A binder for this bacterial phosphopantetheine attachment site faces a mixed chemical problem: exposed hydrophobic side chains lie among polar and charged groups, which are costly to bury without partners. All structures and outcomes described here were computed, not measured.

Target sequence: MRGSKPLADAERTQTEAAITALVSRALGDPQQPKPQPHDEFRALGLDSQSLVALIATVERQFGIQFGLDTPPEAFASIAQLTDEVRRLSSAQIAN

Starting nanobody (VHH): QVQLQESGGGLVQAGGSLRLSCAASGRTDSLSKTGWFRQAPGKEREFVTAIGSSDGSTNYADSVKGRFTISRDNAKNTAYLQMNSLKPEDTAVYYCAGLVLILGGRSGAAVYWGQGTQVTVSS

Predicted complex (target, then binder):
């Protein structure tokens, strides 16, 4: 590979790891394997109430607010949630 | 599935007050946020306010801060928009909207809309 991944990829990886930890807490089973970024939240066993609470926690931890216009796919997996968190962190900090 | 039923619109004089309600029914445990948009004649729909169902956090458009207050009764699954110090430029159709998180398919969420209620502020 020509050089390393971009620095933006390292920041994304850090954000993704933080969200993964939050998802693991929401699942509540310390014996469960670490969730993978592309695992759909439904397939991980996360119920609707837990997902709603997770999203509120993500907003608090990253200092963002998900809008009613958020792409619906943003809430399907850790990877997609990570992408939207990073997008909002850039936009809402400038505001 | 979530259904949103709005109420409370009407005609009011400038400086007056109205209270809108948005009652949610169906799978309300997946309702993450409830809020209002408005659309005045000849304009694009614009965000007014939203409230988080889990933590009660609120967000307001600058044009309504200090005059409008959103609240929620979790037992009734109902959001309320108290509109005070109304101005003619607040005249619009107000739409309740709900962000519903979906644990299936490739979409992780959907937005559901109420029918809209007319608010008219006379000078």
């Amino acid at each position: 590979m020509r050089g390393s991944k971009p620095l933006a990829d390292a920041e994304r990886t850090q954000t993704e790891a933080a969200i993964t930890a939050l998802v693991s807490r929401a699942l509540g089973d310390p014996q469960q394997p670490k969730p993978q970024p592309h695992d759909e939240f439904r397939a991980l066993g996360l119920d609707s109430q837990s997902l709603v609470a997770l999203i509120a926690t993500v907003e608090r931890q990253f200092g963002i607010q998900f809008g009613l216009d958020t792409p619906p796919e943003a809430f399907a997996s850790i990877a997609q949630l990570t992408d939207e968190v990073r997008r909002l962190s850039s936009a809402q900090i400038a505001n | 599935q979530v259904q949103l039923q709005e109420s409370g619109g009407g005609l009011v004089q400038a400086g007056g007050s109205l209270r809108l309600s948005c009652a949610a029914s169906g799978r309300t445990d997946s309702l993450s946020k409830t809020g209002w948009f408005r659309q005045a004649p000849g304009k694009e729909r614009e965000f007014v306010t939203a409230i988080g169902s889990s933590d009660g956090s609120t967000n307001y458009a600058d044009s309504v801060k200090g005059r409008f207050t959103i609240s929620r009764d979790n037992a009734k699954n109902t959001a309320y928009l108290q509109m005070n110090s109304l101005k003619p430029e607040d005249t619009a159709v107000y739409y309740c909207a709900g962000l519903v998180l979906i644990l299936g398919g490739r979409s992780g969420a959907a937005v559901y809309w109420g029918q809209g209620t007319q608010v008219t502020v006379s000078s």

Numbering is sequential along each chain, not by an antibody scheme. Initially, the binder's CDR3 placed Leu99, Leu101 and Leu103 on a target surface including Phe41, Leu51, Val52, Ile55 and Phe75. Each round mutated the best design so far, the parent.

## Round 1: K33R

K33R in CDR1 gave a predicted loss. Lysine had formed a salt bridge with target Glu59, hydrogen-bonded to Gln65 and rested against Phe66. Arginine kept only the salt bridge, suggesting that its broader head fitted these surroundings less well.

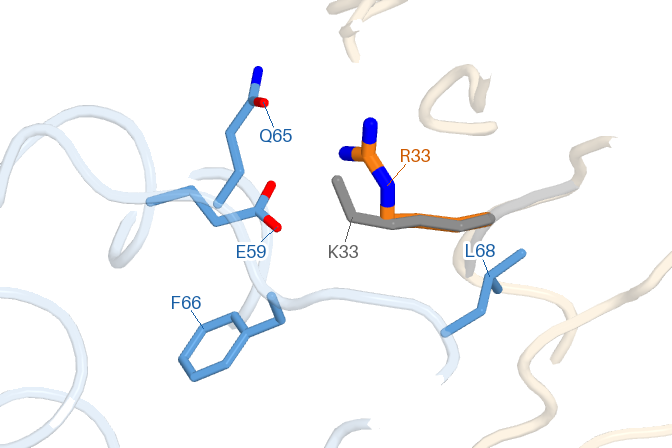
K33R near target Glu59, Gln65 and Phe66, with the old side chain gray, the new orange and the target blue. Each close-up shows one of several predicted models, with close polar atoms joined by dashes; the text counts only contacts that most of the models share.

## Round 2: D55S/L99H/L101P/G108M

With D55S/L99H/L101P/G108M, the modelled interface deteriorated sharply. The CDR2 mutation removed a negative charge near target Glu59, while those in CDR3 replaced the leucines on target Phe75 and a glycine hydrogen-bonded to Pro72. No reliable pose emerged; lost hydrophobic packing is a plausible but unisolated cause.

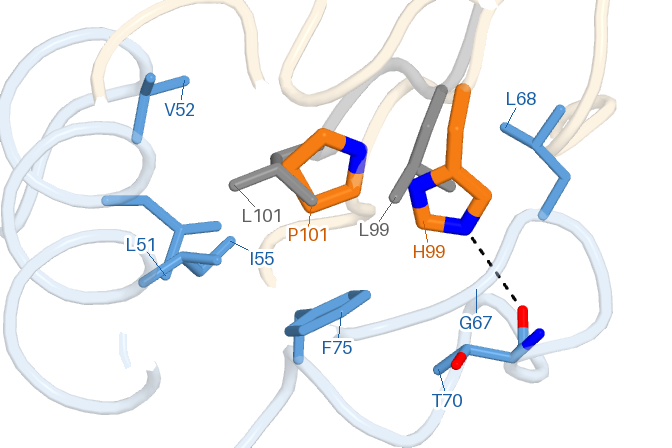
L101P and L99H near target Leu51, Ile55, Leu68 and Phe75.

## Round 3: S54R/L99W

S54R/L99W ranked far lower. CDR2 Ser54 had only grazed target Val52, Ala53 and Ala56, while binder Leu99 lay against target Phe75. Both replacements were larger and may have crowded the interface, but the binder could not be placed confidently.

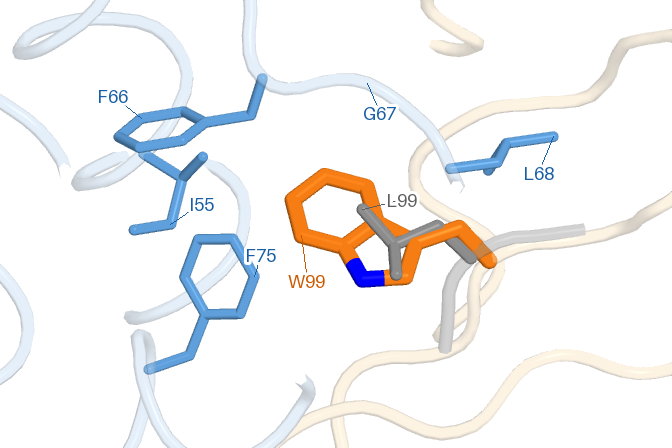
L99W near target Ile55, Leu68 and Phe75.

## Round 4: S30H

The CDR1 mutation S30H ranked lower. Serine had lightly brushed target Ser48 and Val52, whereas histidine packed against Ser48 and hydrogen-bonded to it. These added contacts did not explain the loss.

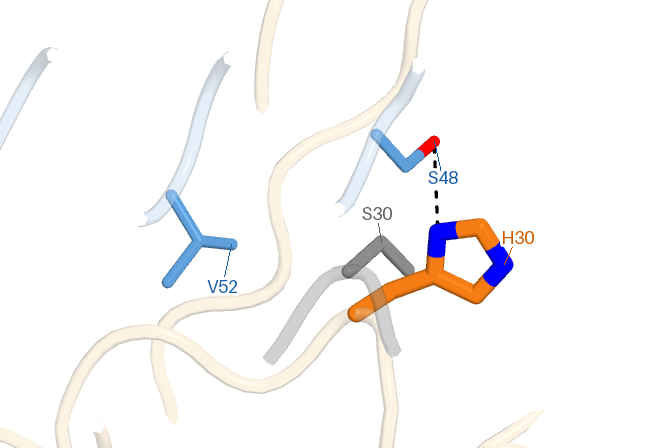
S30H beside target Ser48 and Val52.

## Round 5: L101Y

L101Y produced a large predicted loss. This CDR3 leucine had nestled among target Leu51, Val52, Ile55 and Phe75, and tyrosine left no dependable pose. Its rigid ring and polar hydroxyl probably suited that nonpolar patch poorly.

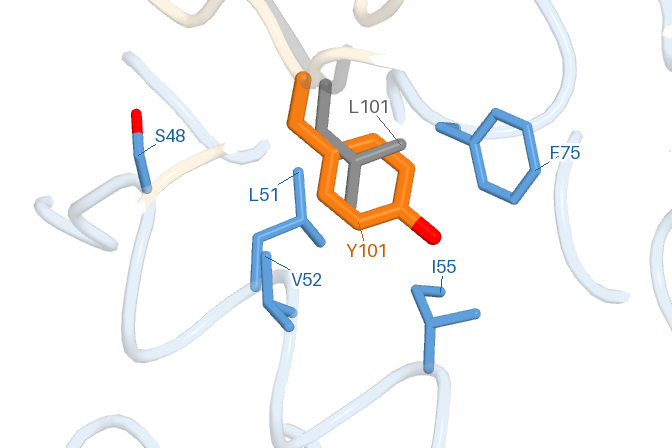
L101Y among target Leu51, Val52, Ile55 and Phe75.

## Round 6: S30L/L101I/G108P/A109S

The modelled interface deteriorated with S30L/L101I/G108P/A109S. Besides altering peripheral Ser30 and central Leu101, the set replaced binder Gly108 and Ala109, whose backbones had hydrogen-bonded to target Pro72. The resulting pose was uncertain, and no single mutation could be blamed.

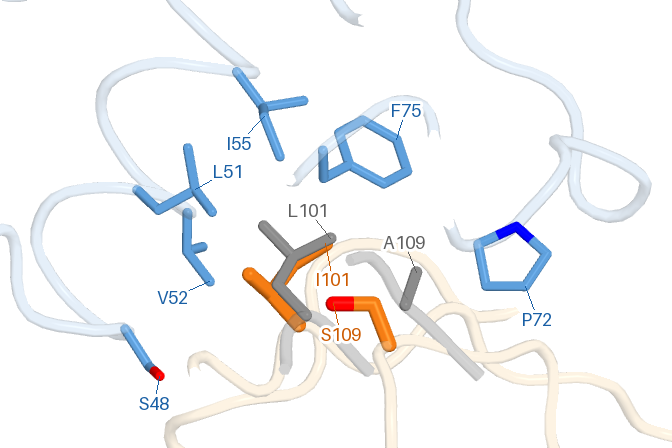
L101I and A109S near target Ile55, Pro72 and Phe75.

## Round 7: D29G/L99W

D29G/L99W ranked far lower. CDR1 Asp29 had made only glancing contact with target Ser48, Gln49 and Val52, and the mutant had no trustworthy pose. A second large loss involving L99W suggested that tryptophan fitted poorly beside target Phe75, although it was not tested alone.

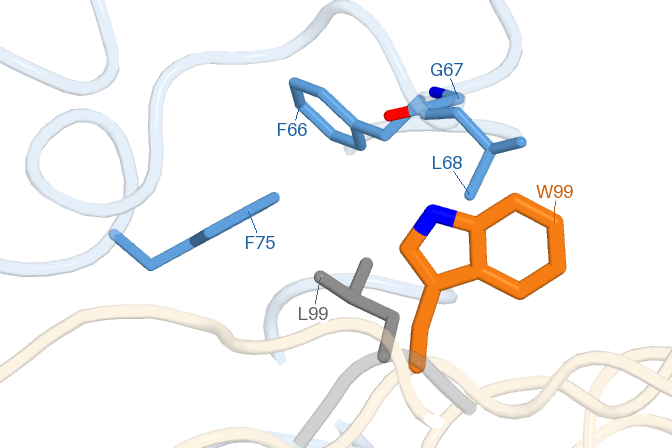
L99W beside target Phe66, Leu68 and Phe75.

## Round 8: S57R

S57R in CDR2 gave a predicted gain and replaced the starting design as parent. Serine had scarcely reached target Glu59 and Gln65; the longer arginine lay against Gln65. Its positive charge may also have helped near Glu59, though no salt bridge appeared.

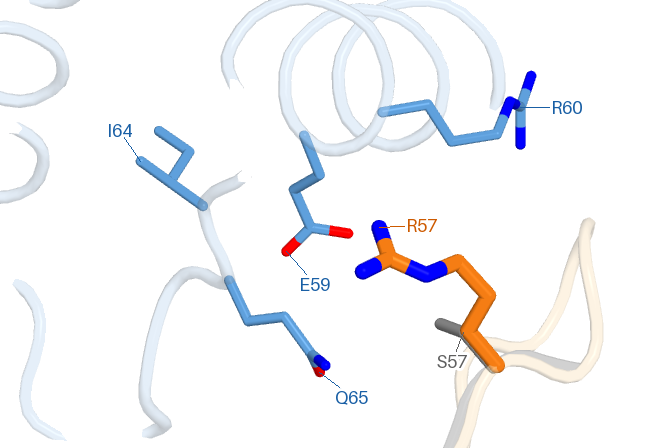
S57R near target Glu59 and Gln65.

## Round 9: S30R/L101F

A large predicted loss followed S30R/L101F. Arginine leaned on target Ser48, and phenylalanine retained leucine's hydrophobic partners. Binder Asp29 and Gly105 gained hydrogen bonds to target Ser48 and Arg42, respectively, but binder Leu103 left target Phe41. Together with L101Y, this suggested that an aromatic ring at 101 disturbs the seating of CDR3.

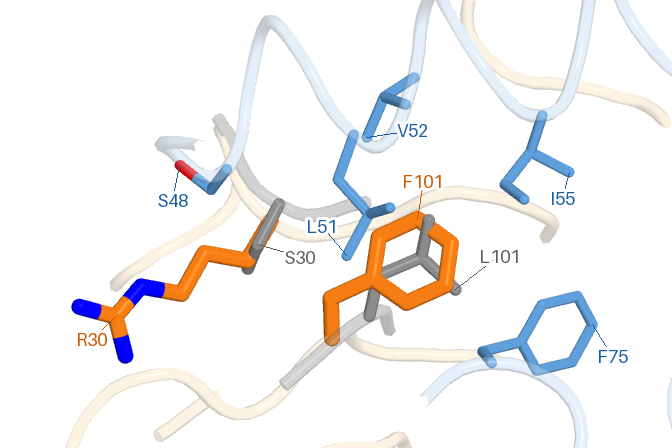
L101F and S30R near target Ser48, Val52 and Phe75.

## Round 10: S32I/A109S

The modelled interface improved with S32I/A109S, and both mutations were carried forward. CDR1 Ser32 had skimmed target Val52 and Ile55; isoleucine packed against Ile55 and Phe75, plausibly burying more nonpolar surface. Binder Ser109 stopped packing against target Pro72 but kept its backbone bond there and its Phe75 contact. Elsewhere, hydrogen bonds formed to target Ser48 and Arg42, while packing against Phe41, Arg42 and Phe66 was lost.

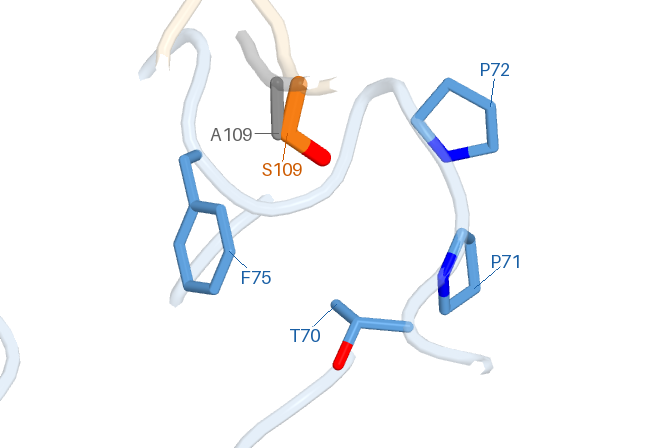
A109S beside target Pro72 and Phe75.

## Round 11: K33R/I102D/G104D/G108P

K33R/I102D/G104D/G108P ranked higher and became the parent. Binder Arg33 kept lysine's hydrogen bond to the target Phe66 backbone but exchanged the Glu59 salt bridge for packing against Gln65 and Gly67. In CDR3, the new aspartates only brushed target Ser48, while proline covered Pro72, Phe75 and Ala76, where glycine had made little contact.

Binder Leu103 gained target Phe41 and Leu46, and binder Ile32 shifted from target Ile55 and Phe75 to Val52. Proline may have stiffened the loop usefully, but its contribution was not isolated. Both K33R and G108P had appeared in earlier losses, so context probably mattered.

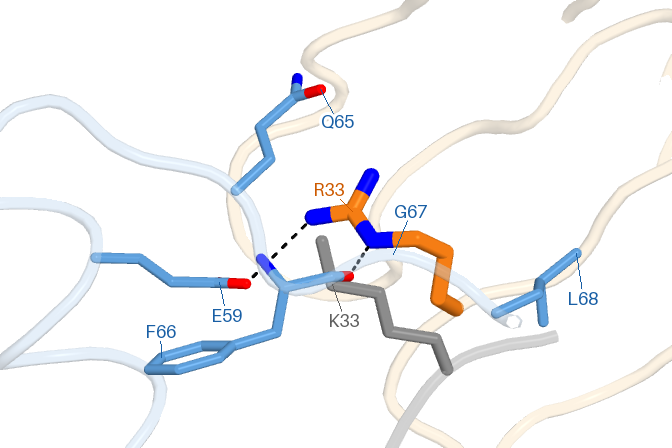
K33R near target Glu59, Gln65, Phe66 and Gly67.

## Round 12: R27S/G35K

R27S/G35K, both in CDR1, caused a large predicted loss. Position 27 lost its faint contact with target Ser48, and lysine pressed against Leu68, which glycine had hardly touched. Despite new contacts elsewhere, binder Arg33 lost its hold on target Phe66 and Gly67, suggesting that added bulk at 35 displaced it.

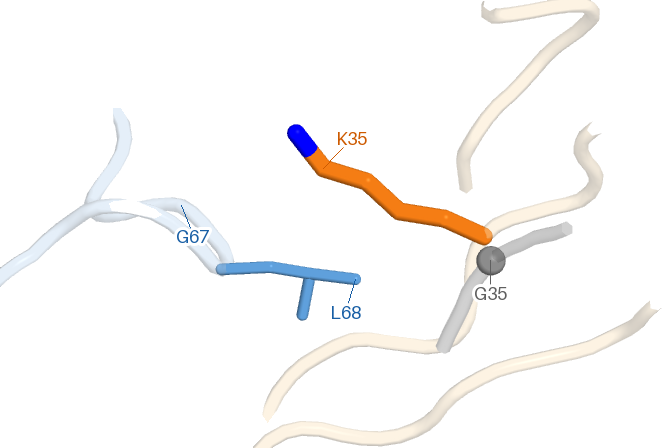
G35K beside target Gly67 and Leu68.

## Round 13: R33K

The reversion R33K left the ranking essentially unchanged, and the parent was retained. Lysine regained the salt bridge to target Glu59 and met Leu68, replacing arginine's contacts with Gln65, Phe66 and Gly67. Binder Arg57 also hydrogen-bonded to the target Ile64 backbone. The gain in round 11 therefore probably came from its CDR3 mutations.

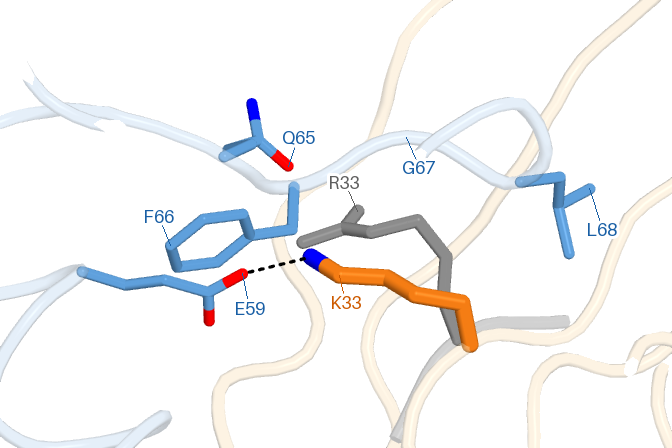
R33K near target Glu59, Gln65 and Leu68.

## Round 14: T34I/R57Y/S107Q/S109N

The modelled interface deteriorated markedly with T34I/R57Y/S107Q/S109N. Binder position 34 stayed marginal, and tyrosine preserved arginine's packing against target Gln65. In CDR3, Gln107 made no stable contact, Asn109 and Pro108 both lost target Phe75, and packing against target Pro72 and Val52 diminished. This loosening may have outweighed new contacts with target Leu68 and Arg42.

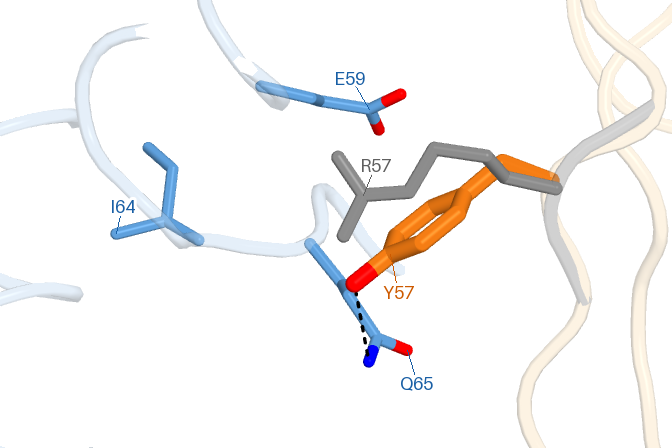
R57Y near target Glu59, Ile64 and Gln65, with the old binder superimposed on the new pose.

## Round 15: D29S/S30L/L99K/L101I

D29S/S30L/L99K/L101I ranked about level with the parent and was not adopted. Binder Ser29 preserved a hydrogen bond to target Gln49, and the new leucine at 30 settled against Ser48 and Gln49. Binder Lys99 left target Phe75 to lie along Leu68 and hydrogen-bond to the Thr70 backbone. Isoleucine at 101 kept all of leucine's partners and added target Ser48, consistent with a patch that accepts either aliphatic shape.

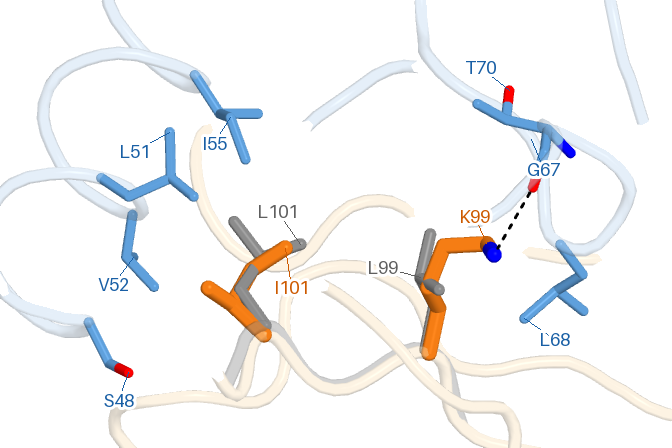
L101I and L99K near target Leu51, Ile55, Leu68 and Thr70.

## Round 16: G52S/L99K/L101I/R106P

G52S/L99K/L101I/R106P brought no clear predicted change, so the parent stood. Binder Lys99 and Ile101 repeated their previous contacts, CDR2 Ser52 added a hydrogen bond to target Gln65, and position 106 remained peripheral. Binder Arg33 reached the target's C-terminal backbone but left Gln65, and binder Pro108 left target Pro72. These exchanges may have cancelled out.

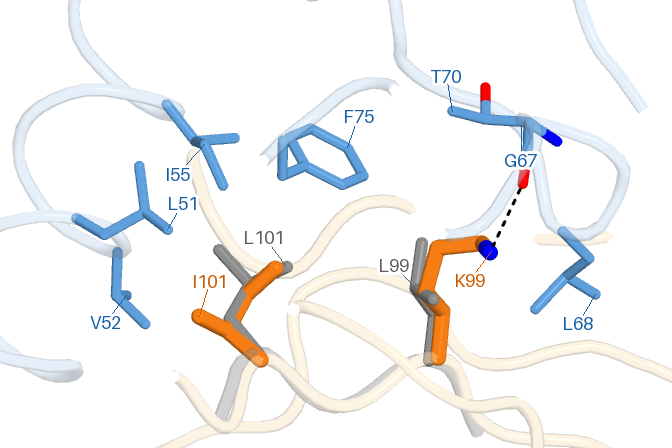
L101I and L99K near target Ile55, Leu68, Thr70 and Phe75.

## The resulting design

The best design came from round 11 and ranked far higher than the start, carrying S32I/K33R/S57R/I102D/G104D/G108P/A109S.

Final sequence: QVQLQESGGGLVQAGGSLRLSCAASGRTDSLIRTGWFRQAPGKEREFVTAIGSSDGRTNYADSVKGRFTISRDNAKNTAYLQMNSLKPEDTAVYYCAGLVLDLDGRSPSAVYWGQGTQVTVSS

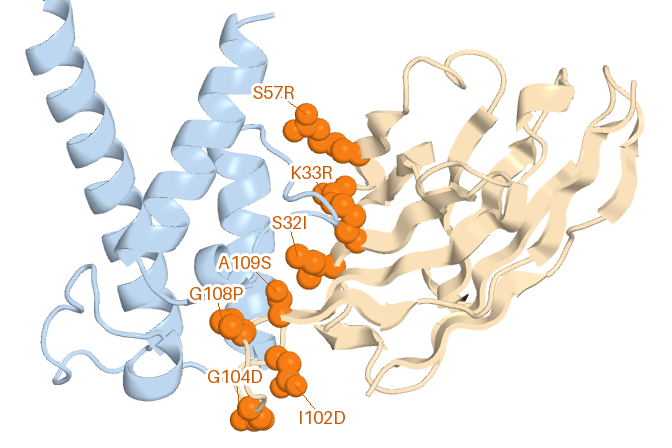
The final complex, with the target pale blue, the binder pale orange and side chains that differ from the start as orange spheres.

The predictions favored a hydrophobic CDR3 core: leucine or isoleucine at 101 against target Leu51, Val52, Ile55 and Phe75; leucine at 103 against target Phe41, Leu46 and Leu51; and proline at 108 against target Pro72, Phe75 and Ala76. Leucine at 99 and a small residue at 109 also covered Phe75, although lysine at 99 was tolerated in combination. Binder Ile32 and framework Phe37 extended the packing to target Val52 and Leu68.

At the polar rim, the models favored arginine at 57 beside target Gln65, accepted lysine or arginine at 33 in the final background, and retained a hydrogen bond from position 29 to target Gln49. They disfavored aromatics at 101 and histidine at 30 and, less certainly because other mutations accompanied them, tryptophan at 99 and lysine at 35. Extra rim contacts did not reliably improve predicted binding, particularly when existing packing was lost.